# Shaping a minibinder against ribosomal protein uL30

The target, large ribosomal subunit protein uL30 from Desulfurococcus amylolyticus: MVKLYAILRIRGQSDTPPDVEYTLKLLRLHKKYHLVIYPAEQPGLEGMLEKVKDWVTWGEINKPTLVKLFKARGRASGGIRITDEYIAKVFAEQGIKDIEGFAEALLEGKLVLHKLENIVKPVFRLHPPRGGFDGSSKKPFNMKGELGYRGEKINELIERML

The starting binder, a 76-residue minibinder: DEKEFDTYKEAFKYIDKQEPDWDDPDPFLISDPDENGKITVRRRTEEDIEAFKEFLKTKYGFTQEEADKLYEESRQ

Predicted starting complex, target first:
């Protein structure tokens, strides 16, 4: 199993330094409440996260949350919603039959989401969190804020934003 | 129609100046660098929608009805 980071942009473009904004765009995080998924060990990712840590929050996404995320927010080219039927046809050669199997393949490292951009969009547009944020969007998570690494807590945040 | 850039940095600056609705699916198409290192940027059109439907039909065995239904269900 590979560790997947879900990376969520929680601060917008206002007052964002140009170098930070460029790094956010390389991560495909163009707008507040957009989320991307990368393998945690992806080369260069740690350095990019350090650059943007005051604009994003991230942590390890688990299979149940990944499945819910694809079902609620998963898209293909042109805004087509991802369904079990779509996945079954597109990934038939890999023996993947539904979104759950697709999520498993990603967590097993058999597929890498950002390399599938032509058939599954690697960026998710999320709703603002229901009930609002628990802490400041300008402080780190470990100091009663929302920014930076939050580990497994990323899953409950994502679920409030679907 | 198309614009060419030497770097992603320049391409992103151009796109931002167009003030796109980033909640719109794929408002611009951005290429990988070609053999000369050039990156092209253009807006997505209805032709791109039909091209993707044909890709699904040819590559993955979707019928025209199935491909059309995917877009209908996604438009909400």
């Amino acid at each position: 199993m590979v560790k997947l980071y879900a990376i969520l942009r929680i601060r917008g473009q206002s007052d964002t330094p140009p170098d930070v904004e460029y790094t956010l765009k390389l991560l495909r995080l163009h707008k507040k409440y957009h989320l991307v998924i990368y393998p945690a060990e992806q080369p260069g990712l740690e350095g990019m996260l350090e650059k943007v840590k005051d604009w994003v929050t991230w942590g390890e996404i688990n299979k149940p949350t990944l499945v819910k995320l694809f079902k609620a927010r998963g898209r293909a080219s042109g805004g087509i919603r991802i369904t079990d039927e779509y996945i079954a046809k597109v990934f038939a050669e890999q023996g993947i039959k539904d979104i759950e199997g697709f999520a498993e393949a990603l967590l097993e490292g058999k597929l890498v989401l950002h390399k599938l951009e032509n058939i599954v969009k690697p960026v998710f547009r999320l709703h603002p969190p229901r009930g609002g944020f628990d802490g400041s969007s300008k402080k780190p998570f470990n100091m009663k804020g929302e920014l930076g690494y939050r580990g497994e807590k990323i899953n409950e945040l994502i679920e409030r934003m679907l | 129609d198309e614009k060419e850039f030497d770097t992603y940095k320049e391409a992103f600056k151009y796109i931002d100046k167009q003030e796109p609705d980033w909640d719109d699916p794929d408002p611009f198409l951005i290429s990988d660098p070609d053999e000369n290192g050039k990156i092209t940027v253009r807006r997505r059109t209805e032709e791109d929608i039909e091209a993707f439907k044909e890709f699904l039909k040819t590559k993955y065995g979707f019928t025209q009805e199935e491909a059309d239904k995917l877009y209908e269900e996604s438009r909400q």

In the starting model, the binder's first helix lay against target Y22 and K25. The loop after it reached target H30, K31, G78, K121 and R125, a largely basic surface. The binder's second and third helices covered a hydrophobic patch made of target I80, Y86, V90 and I119, with K89 at its edge.

All structures and outcomes here were computed, and none was confirmed by experiment. Each trial made one or more swaps in the working design, meaning the best binder up to that point.

## The binder's loops and second helix

Trial 1 made the swap P25E, and the thing to know is that it left the predicted interaction with the target about the same. In the binder's loop, P25 had rested on target G78, whereas glutamate only grazed G78 and G79. The pose shifted, and the first helix traded contacts with target Y22 for others with Q13 and H30. The swap was not kept.

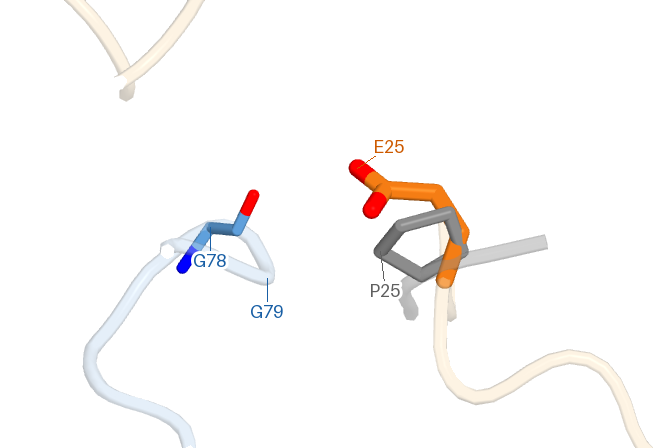
P25E near target G78 and G79, with the old side chain in gray, the new one in orange and target residues in blue. In every panel, a dashed line is a polar contact in that particular model; the text counts only contacts that most of the models share.

Trial 2 set P25E, P33R and R44E against the working design, and the advantage in predicted binding went to the working design. This time binder E25 formed salt bridges with target R75 and R125. At the other loop positions, binder E44 settled against target G78 and R33 found no steady partner. Since P25E alone had been neutral, the cost probably came from the other swaps or the combination, though the contacts did not show how.

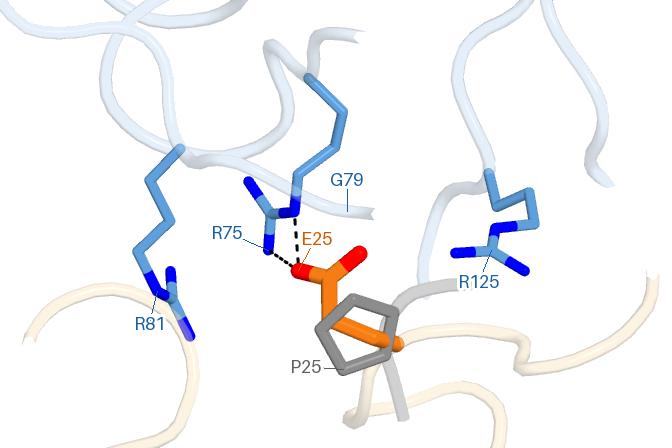
P25E with target R75, G79, R81 and R125.

Where trial 3 made T45S, F52Y and F55Y, the binder's predicted affinity was roughly preserved. In the second helix, F52 had packed against target S77 and I80. Tyrosine lay on S77 and G78 and hydrogen-bonded to target Y86 and the backbone of N118. Binder Y55, however, only brushed target I119, where phenylalanine had packed, and loop position 45 made no lasting contact either way. Gains and losses may have cancelled as the pose shifted, and the working design stayed unchanged.

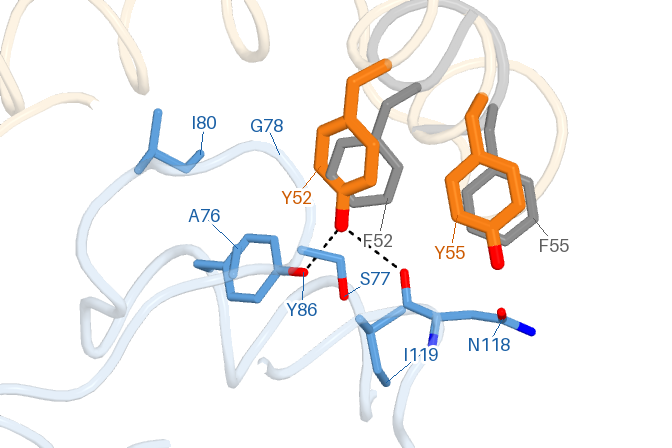
F52Y and F55Y among target S77, G78, I80, Y86, N118 and I119.

In trial 4, the W22N variant's modelled affinity was lower than that of the working design. The loop tryptophan had lain against target H30 and K31, while asparagine hydrogen-bonded to target R125. Nearby, binder D23 lost its backbone hydrogen bond to R125, and binder D26 its salt bridge to target K121. A small polar group apparently could not replace the broad ring, so W22 stayed.

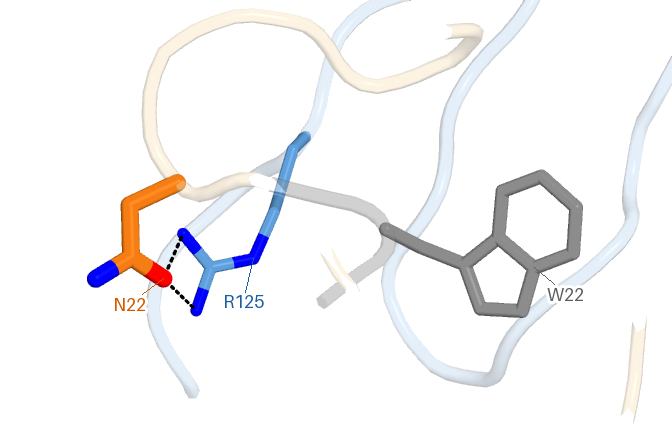
W22N beside target R125.

## The hydrophobic patch and the basic surface beside it

Trial 5 tried Y60M, and the main point is that it greatly weakened the predicted interaction. Y60, in the binder's second helix, had covered target V90 and I119. Methionine is also hydrophobic, but it is flexible and lacks a flat face, so the ring's shape may have mattered. The variant could not be placed reliably on the target, leaving no new contacts to inspect.

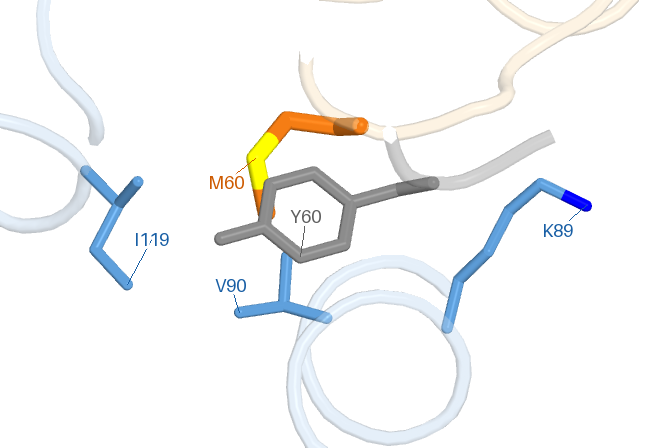
Y60M with target K89, V90 and I119.

Trial 6 compared D21Q, E66Y and L70V with the working design, which held a large advantage in predicted binding. In the binder's third helix, E66 had paired with target K89, and L70 had sat on target I80 and Y86. Binder D21, in the loop, had only skimmed target K31. No dependable pose emerged. Losing a charge pair and shortening a hydrophobic side chain were both plausible costs, but neither was tested alone.

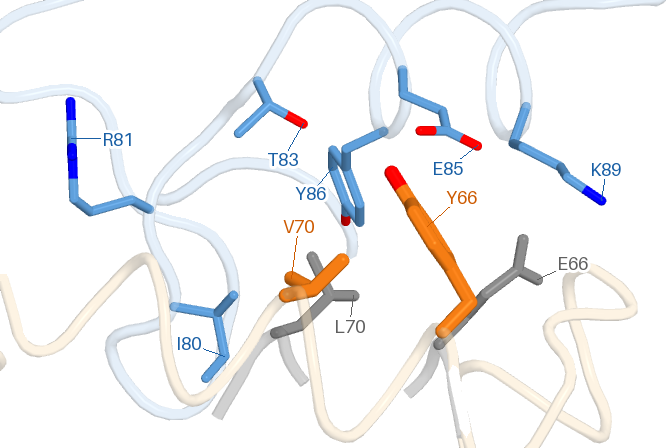
E66Y and L70V facing target I80, E85, Y86 and K89.

With D26T and G61E made in trial 7, predicted affinity slipped. The binder's loop lost the salt bridge from D26 to target K121, and threonine found no steady replacement. Between the second and third helices, binder E61 gained a backbone hydrogen bond to target K89. Glycine allows backbone turns that other residues resist, so replacing it may have carried a cost, but this trial could not separate the swaps.

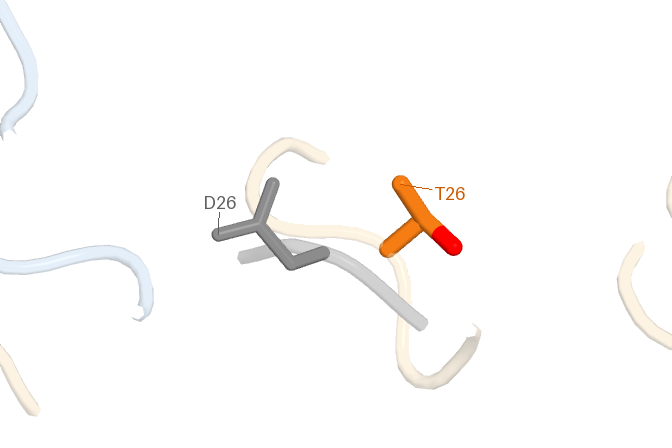
D26T, with no target residue close enough to be drawn.

In trial 8, the variant carrying L70V and Y71W had a far lower expected affinity than the working design. Both third-helix residues had packed against target I80, with L70 also reaching target Y86 and Y71 reaching target G78. The variant's placement was too uncertain to interpret. L70V had now appeared in two large losses, and valine is shorter than leucine and less suited to a helix. That made it a suspect, although the bulkier tryptophan could also have been responsible.

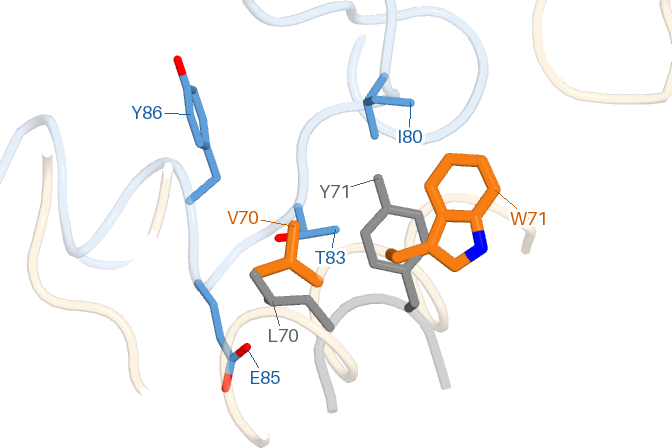
L70V and Y71W near target I80, T83, E85 and Y86.

The thing to know about D26G, trial 9, is that it left the predicted interaction essentially alone. Glycine gave up the salt bridge to target K121, while the pose shifted and binder K9 picked up target Q13 and S14. That bridge therefore seemed dispensable, which suggested that the loss in trial 7 came from G61E, from threonine itself or from their pairing. The working design retained D26.

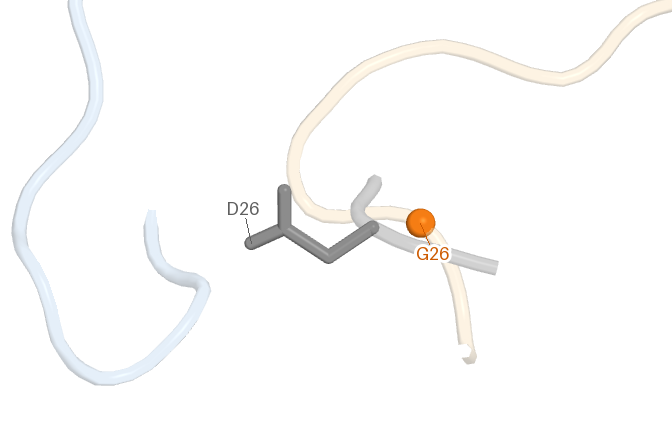
D26G, with no target residue within drawing distance.

Trial 10 matched W22L, F62Q and E73S against the working design, and predicted binding favored the working design by a wide margin. Binder F62, in the loop after the second helix, had nestled among target Y86, K89 and V90. Binder W22 had covered target H30 and K31, while E73 in the third helix had no steady partner. The variant had no trustworthy pose. Removing two aromatic contacts at once was a likely cause, with each one's share unknown.

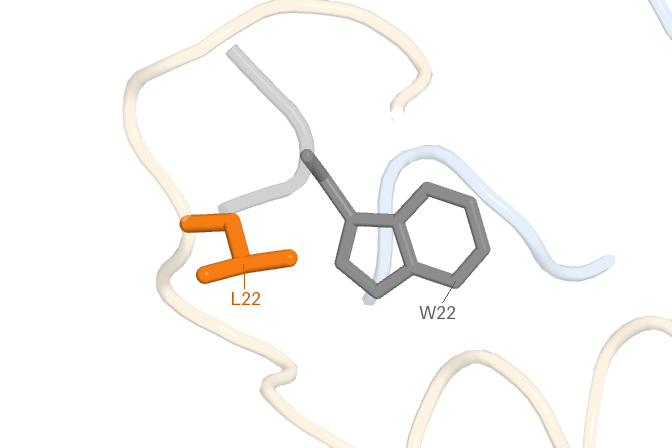
W22L, with no target residue near enough to appear.

Where trial 11 introduced P25E, P33R and R44P, the binder's computed affinity fell. Of these loop residues, P25 had rested on target G78, R44 had grazed it and P33 had made no steady contact. The new contacts could not be read with confidence. As in trial 2, the variant lost both P33 and R44, hinting that one or both helped shape the binder. The starting sequence remained the working design.

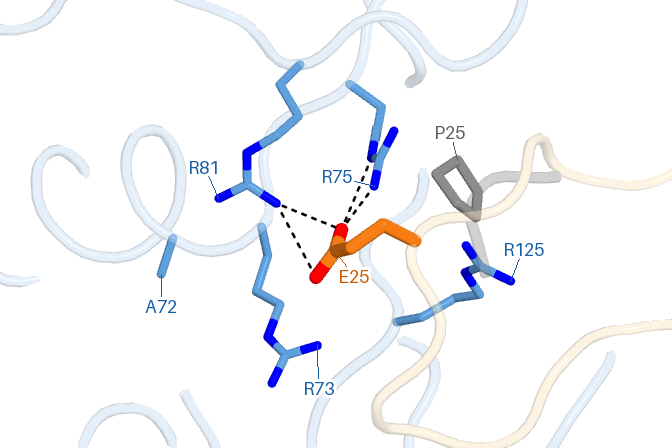
P25E with target A72, R73, R75, R81 and R125.

## The binder's first helix

In trial 12, the variant with Y8F and K13D had a higher predicted affinity than the working design. Binder Y8 had only brushed target Y22, whereas F8 packed against target H30. Binder K13 had lacked a steady partner, whereas D13 formed a salt bridge with target K31. The pose shifted, taking binder K9 and F12 off target Y22 and bringing them onto target Q13 and H34 respectively. Binder D16 also paired with target K31. Reversing a positive charge plausibly suited this basic surface, though neither swap was isolated. Both were carried forward.

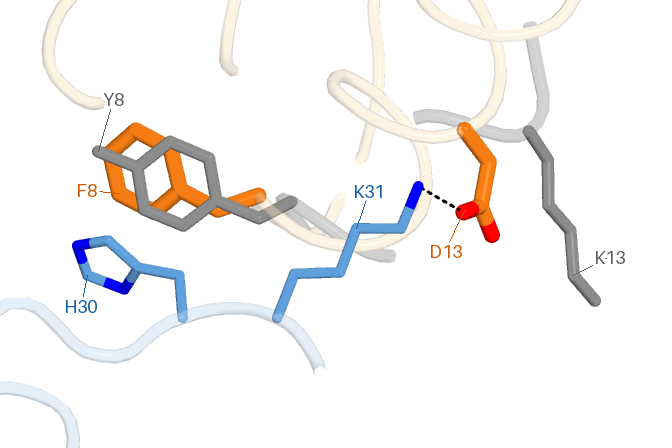
Y8F and K13D beside target H30 and K31.

Trial 13 added K9E, F55Y and K69R, and the point to note is that together they strengthened the predicted interaction. Binder E9 kept the packing against target Q13 and added a hydrogen bond to its backbone. In the third helix, R69 formed a salt bridge with target E85, where lysine had made no steady contact. Binder Y55 loosened its contact with target N118 and I119. Elsewhere, binder F52 gained target A76, and binder D23 lost a salt bridge to target R81. The new polar contacts may have outweighed the losses, and all three swaps entered the working design.

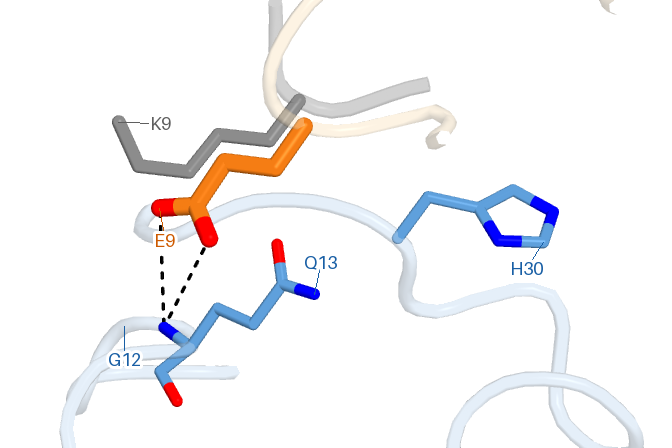
K9E with target G12, Q13 and H30.

Trial 14 weighed F12Y against the working design, with a slight advantage in predicted binding to the variant. Tyrosine in the first helix lay against target H30, K31, H34 and R125, just as phenylalanine had. Its hydroxyl may have suited these polar surroundings, but no new contact explained the small gain. The swap was kept.

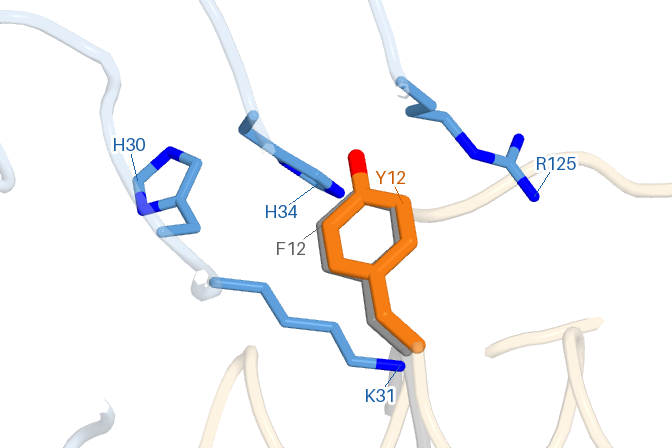
F12Y among target H30, K31, H34 and R125.

## The whole interface

The best design overall came from trial 14 and carried Y8F, K9E, F12Y, K13D, F55Y and K69R. Its predicted binding was far better than that of the starting binder, with moderate confidence in the modelled interface.

The final sequence: DEKEFDTFEEAYDYIDKQEPDWDDPDPFLISDPDENGKITVRRRTEEDIEAFKEYLKTKYGFTQEEADRLYEESRQ

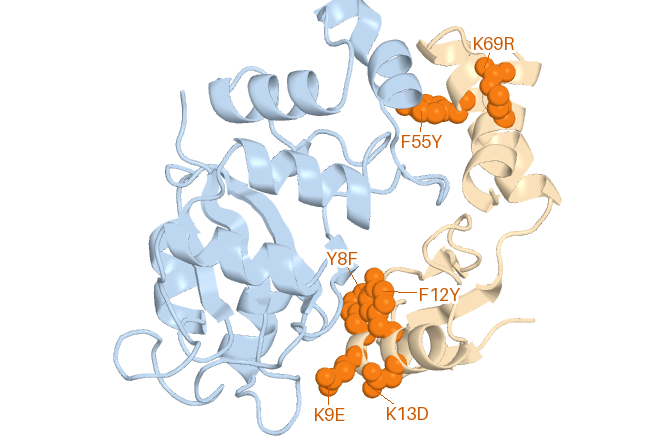
The final complex, with the target in pale blue, the binder in pale orange and side chains that differ from the start as orange spheres.

The predictions favored a first helix that combined aromatic and acidic side chains. Rings at binder positions 8 and 12 met target H30, with position 12 also reaching K31, H34 and R125. Aspartates at binder positions 13 and 16 paired with target K31, and glutamate at 9 met target Q13. In the following loop, the predictions favored keeping binder W22, which ended up against target R73, R75 and R125.

Over target I80, Y86, V90 and I119, they favored keeping large hydrophobic side chains: binder L56, Y60, F62, L70 and Y71, with the most direct evidence for Y60. At the rim, binder E66 complemented target K89, and R69 could reach target E85. The changes to avoid were replacing the rings at binder positions 22 and 60 and, on the less certain evidence of combined swaps, disturbing G61, F62, E66, L70, Y71 or the P33 and R44 pair.